Biochemist: The target is the mRNA interferase HicA, the toxin of a bacterial toxin-antitoxin pair. Where does our 83-residue minibinder sit on it?

Structural biologist: Across a helix and the neighbouring strands and loops. Every structure and binding effect here is computed, not measured.

Biochemist: The target sequence is MSIDYSKLRSLTARRLISALTQDGFKLEREKGSHRQYIHPEKGRVTISFHHPSDTFPPKTLKSIIQDAAWTEQDLKRLGLLK

The starting binder is GEEEELIREAEEIIEELRRELENGSDDAKEVVRLLERLKEYSLEELEKVFDEIDRLSKKAGFSREQYNKLLRIYELIIMAATQ

Structure prediction before any mutation:
């Protein structure tokens, strides 16, 4: 079962940050437009944006979701997918 | 407990924004008014409120540092709600 990242294009930076926060990631570093979130077991996720309402291309969403180690089930649990 | 500490930290940041925006536009003052009511919102309502906060803050021309404060408040509330 593969995730259709094109259906996630409306997700904003703020919505992704909410999901990272709920899943136990913490902001470790912020520099310019880059924010690095760290989970002790899942690793690092970097998000780059200028405004909390910014959205992302599907390729970028795929990278973020893969770095967060999120499955489709995780996306539903975190409110990113219906 | 931890929830109370997270909310207290959020309230401190809201107070900082209130002082920074005291003489700001009507849009900036509305952002502060929405933030001061954070305890009244469910998690679902919080999303809609922050959509409006994002819109108003963009219109009001918030600095990057002010956007970072908004995001920190949001993170703290999410953390408190998931405890």
């Amino acid at each position: 079962m593969s995730i259709d990242y094109s259906k996630l294009r409306s997700l904003t930076a703020r919505r992704l940050i909410s999901a990272l926060t709920q899943d136990g990631f913490k902001l470790e570093r912020e520099k310019g437009s880059h924010r690095q979130y760290i989970h002790p077991e899942k690793g690092r996720v970097t998000i780059s944006f200028h405004h909390p309402s910014d959205t992302f291309p599907p390729k970028t969403l795929k990278s973020i979701i893969q770095d967060a180690a999120w499955t489709e089930q995780d996306l539903k649990r975190l409110g990113l997918l219906k | 407990g931890e929830e109370e500490e997270l909310i207290r930290e959020a309230e401190e940041i809201i107070e900082e924004l209130r002082r920074e925006l005291e003489n700001g536009s009507d849009d900036a003052k509305e952002v502060v008014r929405l933030l001061e009511r954070l305890k009244e919102y469910s998690l679902e309502e919080l999303e809609k409120v922050f959509d409006e906060i994002d819109r108003l803050s963009k219109k009001a021309g918030f600095s990057r540092e002010q956007y970072n404060k908004l995001l920190r408040i949001y993170e703290l509330i999410i953390m408190a709600a998931t405890q």

Each design makes replacements in the template, the best binder so far, which changes only when a design beats it. In binder helix 4, Arg64 grazes target Gly32. Gain, loss or no change from R64Y?

Structural biologist: A large predicted loss. Tyrosine hydrogen-bonds to the Gly32 backbone, so the contacts don't explain it.

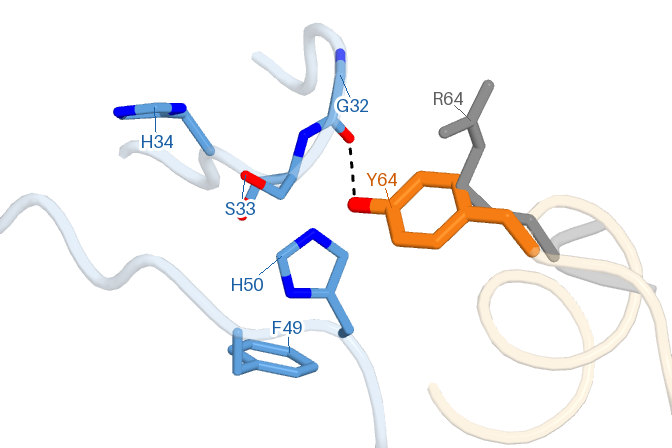
R64Y near Gly32 and Ser33, with the old side chain gray, the new one orange and target residues blue. Only one of the repeated predictions is pictured each time, with dashes for its possible hydrogen bonds; the text counts only contacts that most of the models share.

Biochemist: Lys58, in binder helix 3, rests against target His51. Could K58G weaken the interaction?

Structural biologist: Unlikely; predicted binding stays similar. Glycine hardly reaches His51, suggesting that contact matters little.

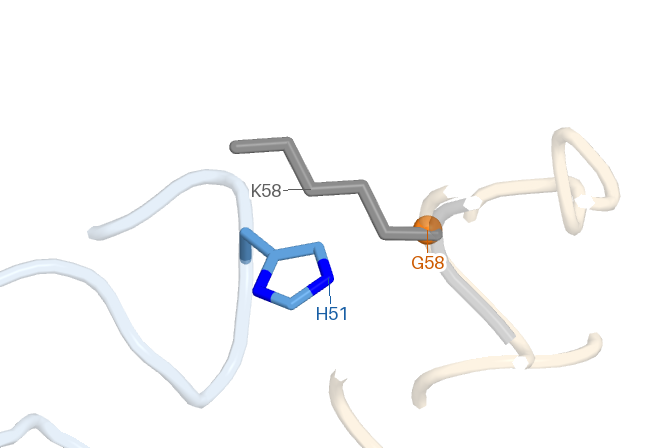
K58G beside target His51.

Biochemist: Glu47, in binder helix 3, forms salt bridges with target Arg14 and Arg15, while Arg64 skims Gly32. How would binding shift with E47H and R64L?

Structural biologist: It is predicted to weaken. Leucine packs against Gly32, but histidine makes neither salt bridge. Losing that charge pairing may be the cost, though the replacements can't be separated.

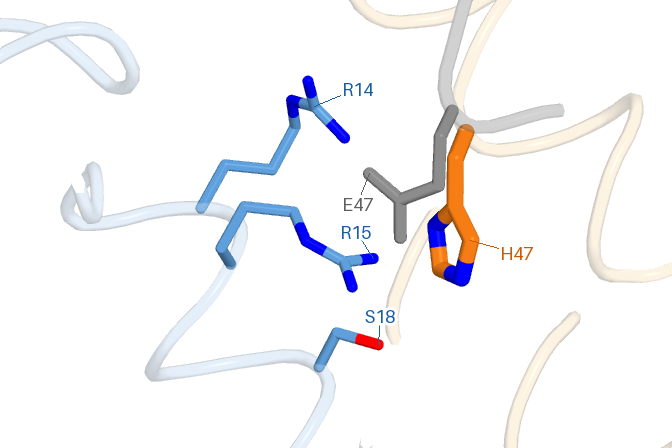
E47H near target Arg14, Arg15 and Ser18.

Biochemist: Binder Lys58 leans on His51, and Leu71, in helix 4, nestles among target Arg14, Ile17, Arg35, Phe49 and Pro52. How do K58R and L71Q affect the bound state?

Structural biologist: It is essentially unaltered in the prediction. Arginine keeps the His51 contact. Glutamine packs against only Arg14 and Ile17, but a hydrogen bond to the Arg14 backbone may compensate.

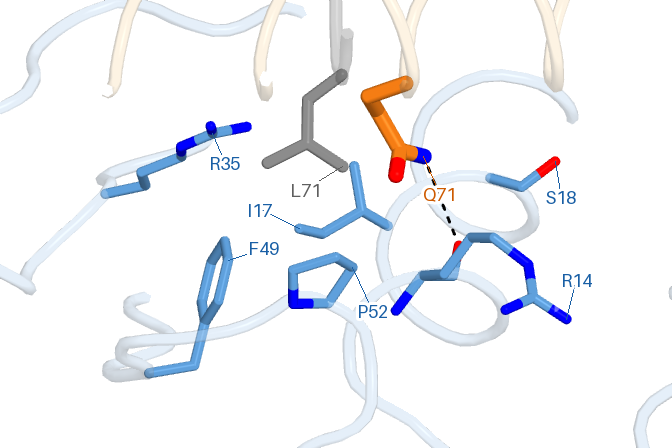
L71Q among target Arg14, Ile17, Arg35, Phe49 and Pro52.

Biochemist: Met79, late in binder helix 4, lies against target Thr21. Does M79Q bind more tightly or more loosely than the template?

Structural biologist: More loosely, by prediction. Glutamine only brushes the target's Thr21 and Lys26, so lost packing is a plausible cause.

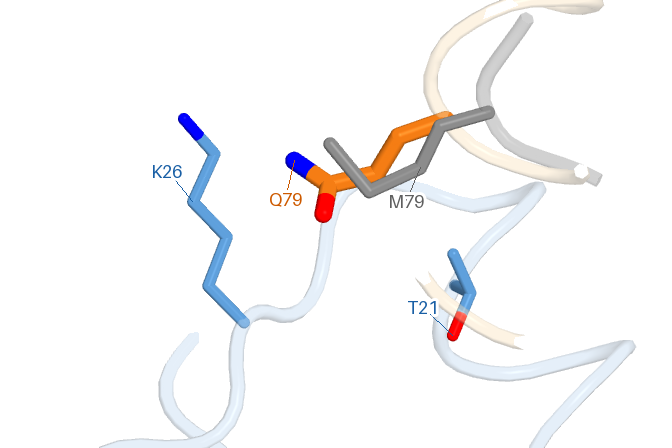
M79Q near target Thr21 and Lys26.

Biochemist: Glu75, in binder helix 4, forms a salt bridge with target Arg35, hydrogen-bonds to Tyr37 and packs against Ile17. Is E75K beneficial?

Structural biologist: No, it is predicted to be highly detrimental. Lysine loses all three interactions and just grazes target Thr21. Arg35 probably needs an opposite charge here.

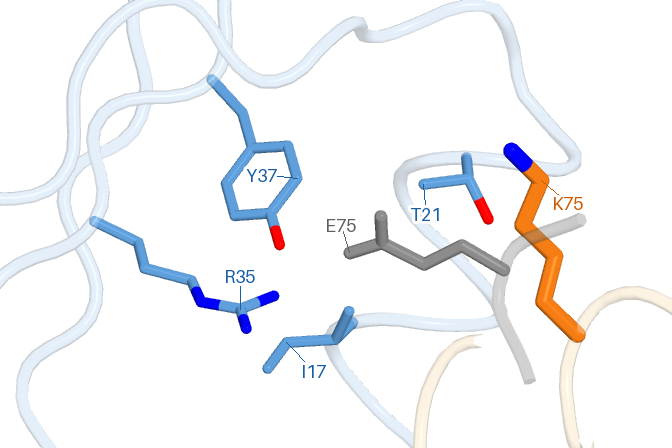
E75K with target Ile17, Thr21, Arg35 and Tyr37.

Biochemist: Binder Lys58 contacts His51, while Ser63, in a loop, has no lasting target contact. Gain, loss or no change from K58E with S63T?

Structural biologist: A large predicted gain, and both enter the template. Glutamate lightly touches target His51 and Ser53, and threonine makes no steady contact. Extra negative charge might suit this arginine-rich site, or threonine might settle the loop, but the contacts offer no clear explanation.

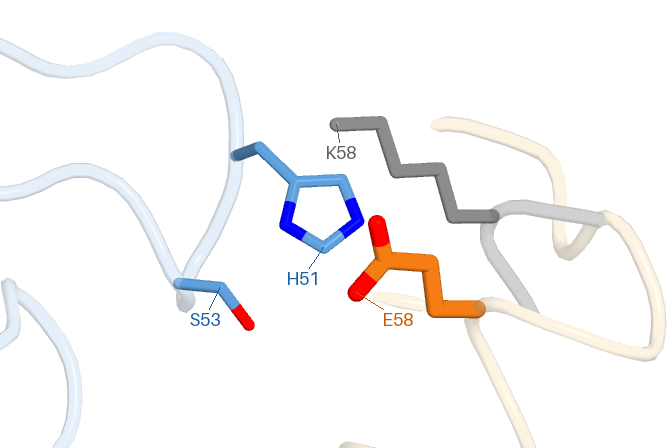
K58E near target His51 and Ser53.

Biochemist: In this template Tyr74, in helix 4, packs against target Arg14. Could Y74M weaken the interaction?

Structural biologist: Unlikely; it is predicted to strengthen it, and Met74 joins the template. Methionine touches target Arg14, Ile17 and Ser18, while binder Glu47 gains a hydrogen bond to Ser18. A slimmer side chain may fit the target helix better than the ring.

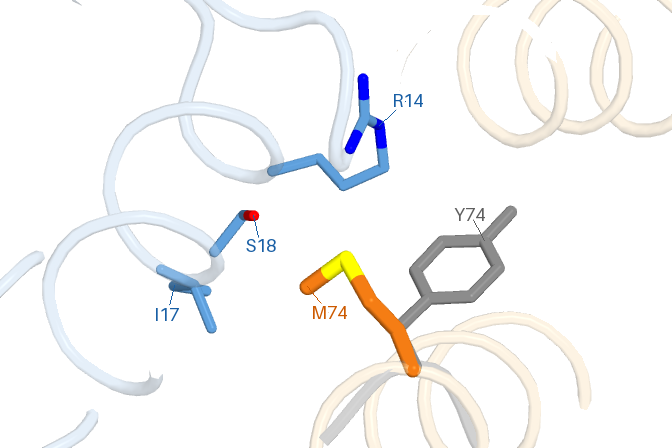
Y74M against target Arg14, Ile17 and Ser18.

Biochemist: Binder Met74 covers those three residues, and Glu75 engages Arg35, Tyr37 and Ile17. How would binding shift with M74L and E75Q?

Structural biologist: It is expected to weaken greatly. Leucine retains only Arg14, and glutamine shifts to target Thr21. I suspect the lost salt bridge, although neither replacement is isolated.

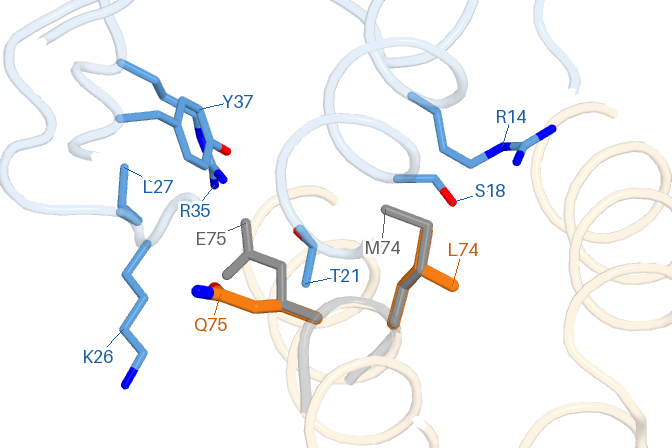
M74L and E75Q near target Arg14, Thr21, Arg35 and Tyr37.

Biochemist: Binder Glu47 holds Arg14, Arg15 and Ser18, and Leu71 occupies the patch around Ile17 and Phe49. What do E47D and L71D do to the bound state?

Structural biologist: It is strongly destabilised in the prediction, with no reliable placement of the binder to read contacts from. Burying a charge at 71 could be costly, and aspartate at 47 may lack reach.

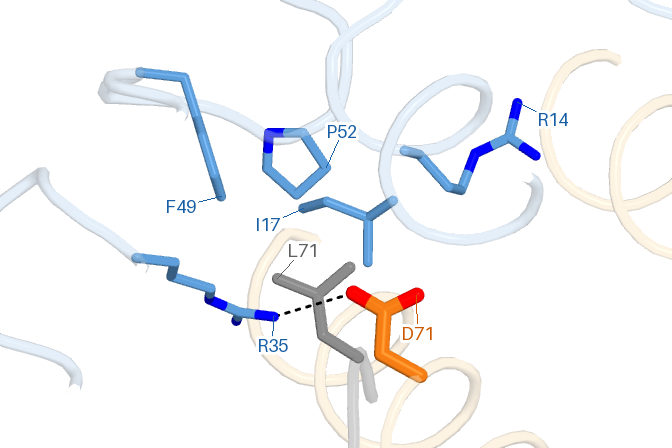
L71D with target Arg14, Ile17, Arg35, Phe49 and Pro52.

Biochemist: Ile78, in binder helix 4, lies across target Ser18, Thr21 and Gln22. Does I78E bind more tightly or more loosely?

Structural biologist: Far more loosely, as modelled. Glutamate hydrogen-bonds to Ser18 but leaves the other two, and binder Glu47 loses its bonds to Arg14 and Ser18. This spot seems to prefer nonpolar packing.

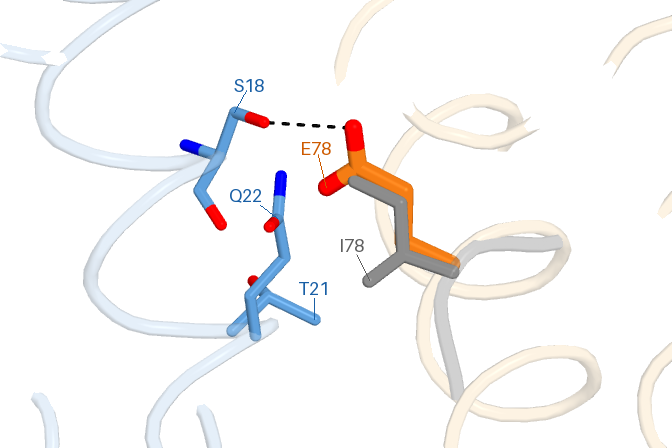
I78E beside target Ser18, Thr21 and Gln22.

Biochemist: Binder Glu58 now rests on His51, and Ile78 spans that same trio. Are E58K and I78L beneficial?

Structural biologist: No, together they are predicted to be inconsequential. Both keep their contacts, leucine being much like isoleucine. Restoring lysine without evident cost casts doubt on charge at 58 explaining the earlier gain.

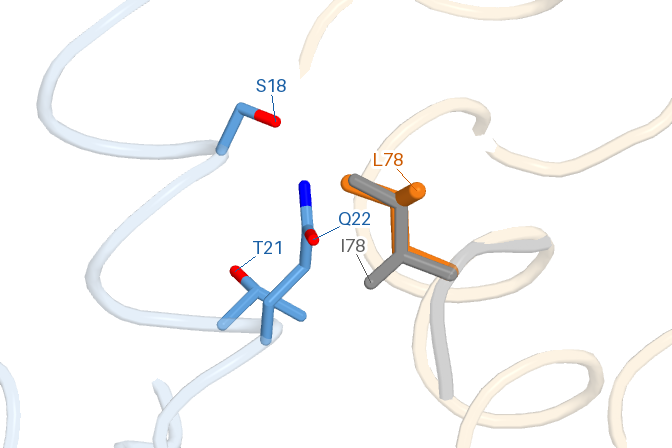
I78L against target Ser18, Thr21 and Gln22.

Biochemist: Binder Met74 touches Arg14, Ile17 and Ser18. Gain, loss or no change from M74I?

Structural biologist: No real change is predicted. Isoleucine keeps only Arg14, so methionine's advantage over tyrosine may owe more to dropping the ring than to extra contacts.

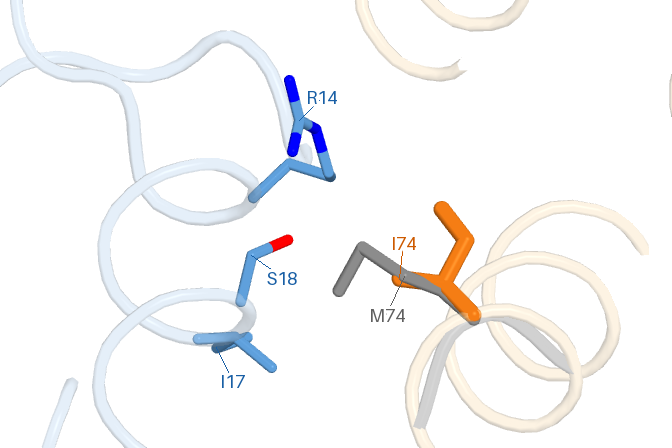
M74I near target Arg14, Ile17 and Ser18.

Biochemist: Binder Met74 has those same partners, and Met79 now packs against target Lys26. Could M74I with M79R weaken the interaction?

Structural biologist: Unlikely; predicted binding stays similar. Isoleucine again touches only Arg14. Arginine brings a positive charge near Lys26, but packs against it and target Thr21, which may offset the repulsion.

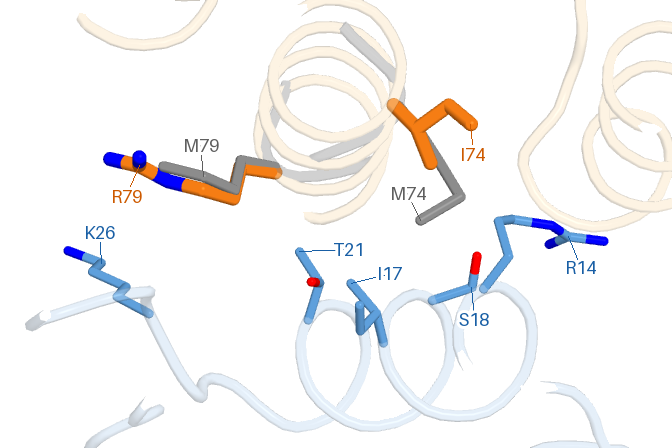
M74I and M79R with target Arg14, Thr21 and Lys26.

Biochemist: Binder Glu75 engages Arg35, Tyr37 and Ile17, while Ile78 covers Ser18, Thr21 and Gln22. How would binding shift with E75Y and I78Q?

Structural biologist: It is predicted to weaken sharply. Tyrosine packs only against Thr21, and glutamine only against Ser18. The missing salt bridge and reduced packing could both contribute.

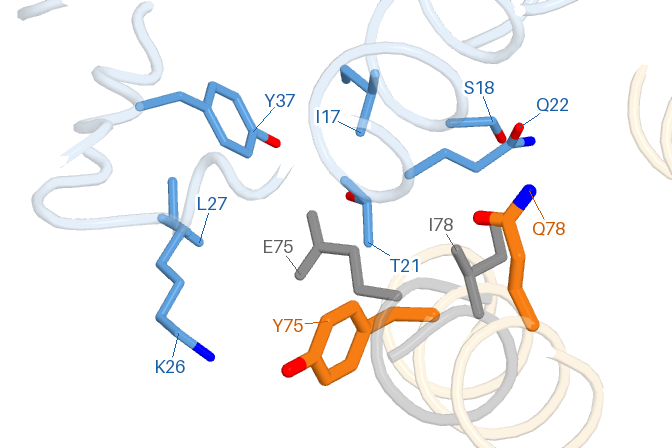
E75Y and I78Q near target Ser18, Thr21, Gln22 and Tyr37.

Biochemist: Phe50, in binder helix 3, lies against target Arg14. What is the impact of F50D on the bound state?

Structural biologist: It is greatly destabilised in the model. Aspartate gains a salt bridge to Arg14, but binder Glu47 loses its own, along with its bond to Ser18. Another acid may simply compete for that arginine, while giving up the ring's nonpolar bulk.

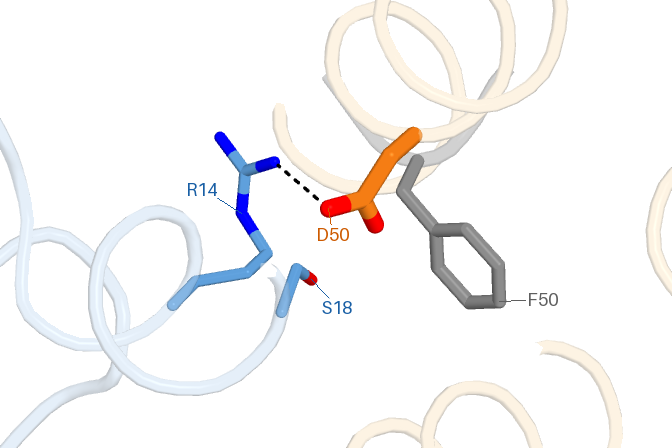
F50D near target Arg14 and Ser18.

Biochemist: Binder Glu75 pairs with Arg35 and also contacts Tyr37 and Ile17. Does E75M bind more tightly or more loosely?

Structural biologist: More loosely, the prediction says. Methionine packs against target Ile17, Leu27 and Tyr37, which apparently makes up only partly for the lost salt bridge and hydrogen bond.

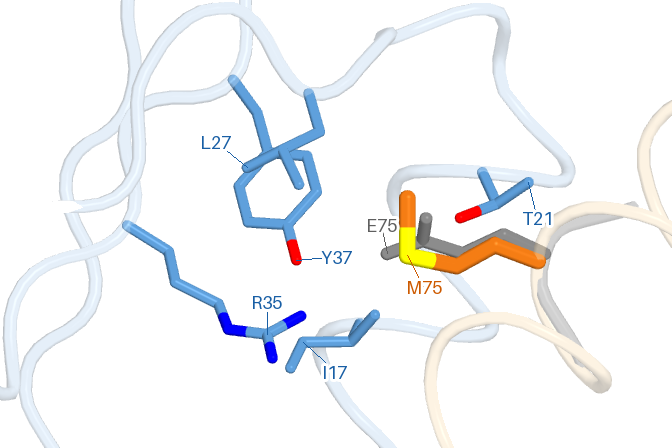
E75M among target Ile17, Leu27, Arg35 and Tyr37.

Biochemist: Asn68, in binder helix 4, hydrogen-bonds to target Glu30 and Arg35, and Glu75 bonds to Arg35 and Tyr37. Are N68I and E75L beneficial?

Structural biologist: No, they are predicted to be severely detrimental, and the binder's position becomes uncertain. Neither new side chain can hydrogen-bond, so Arg35 presumably loses both polar partners.

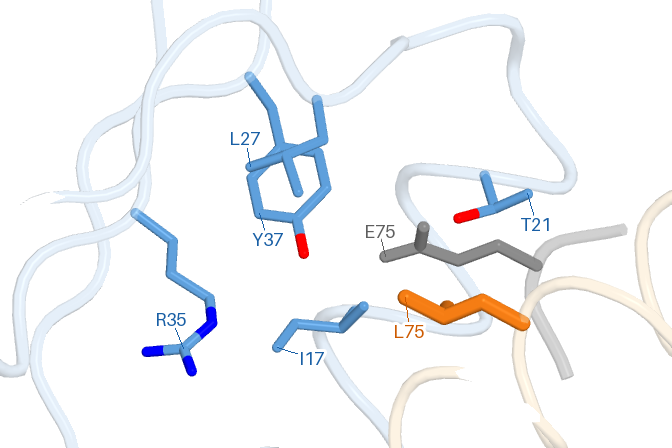
E75L with target Ile17, Arg35 and Tyr37.

Biochemist: Binder Leu71 sits among Arg14, Ile17, Arg35, Phe49 and Pro52. Gain, loss or no change from L71W?

Structural biologist: Essentially no predicted change. Tryptophan keeps all those partners except Arg14, suggesting room for a larger side chain but no reward.

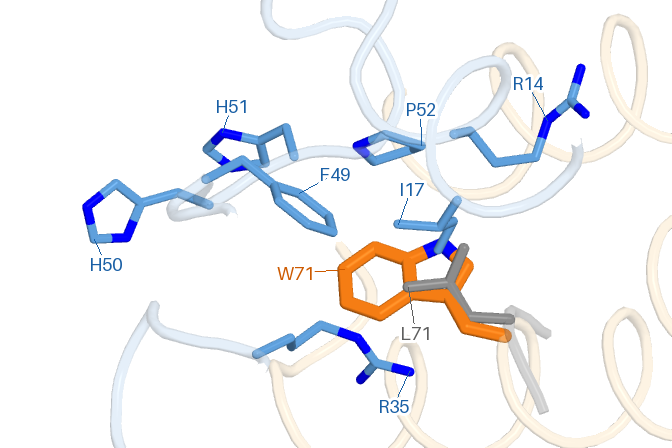
L71W among target Ile17, Arg35, Phe49 and Pro52.

Biochemist: Which design is best overall?

Structural biologist: The template carrying K58E, S63T and Y74M. It is predicted to bind far better than the starting binder, with a confidently modelled interface.

Its sequence is GEEEELIREAEEIIEELRRELENGSDDAKEVVRLLERLKEYSLEELEKVFDEIDRLSEKAGFTREQYNKLLRIMELIIMAATQ

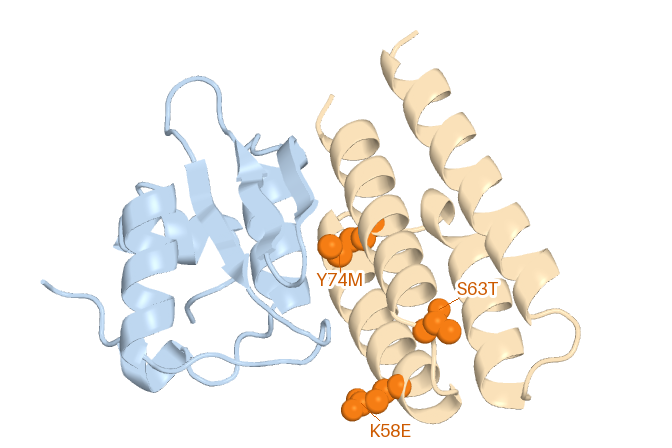
The final complex, with the target pale blue, the binder pale orange and side chains that differ from the start as orange spheres.

Biochemist: What does this target want from a binder?

Structural biologist: The predictions favor acidic partners for its arginines, with nonpolar packing alongside. On helix 3, binder Glu47, Asp51 and Asp54 surround target Arg14, and Phe50 packs against it. On helix 4, Glu75 secures target Arg35 and Tyr37, and every design replacing it fares worse. Binder Asn68 adds hydrogen bonds to Glu30 and Arg35, while Tyr67 meets target His51 and Pro52.

Favored binder choices are an uncharged residue at 71, methionine or isoleucine at 74, isoleucine or leucine at 78, and methionine or perhaps arginine at 79. Position 58 is tolerant, though Glu58 and Thr63 are worth keeping as a pair. Avoid tyrosine at 64, glutamine at 79, and acids at 50, 78 and probably 71: a new polar bond is no guarantee of better predicted binding.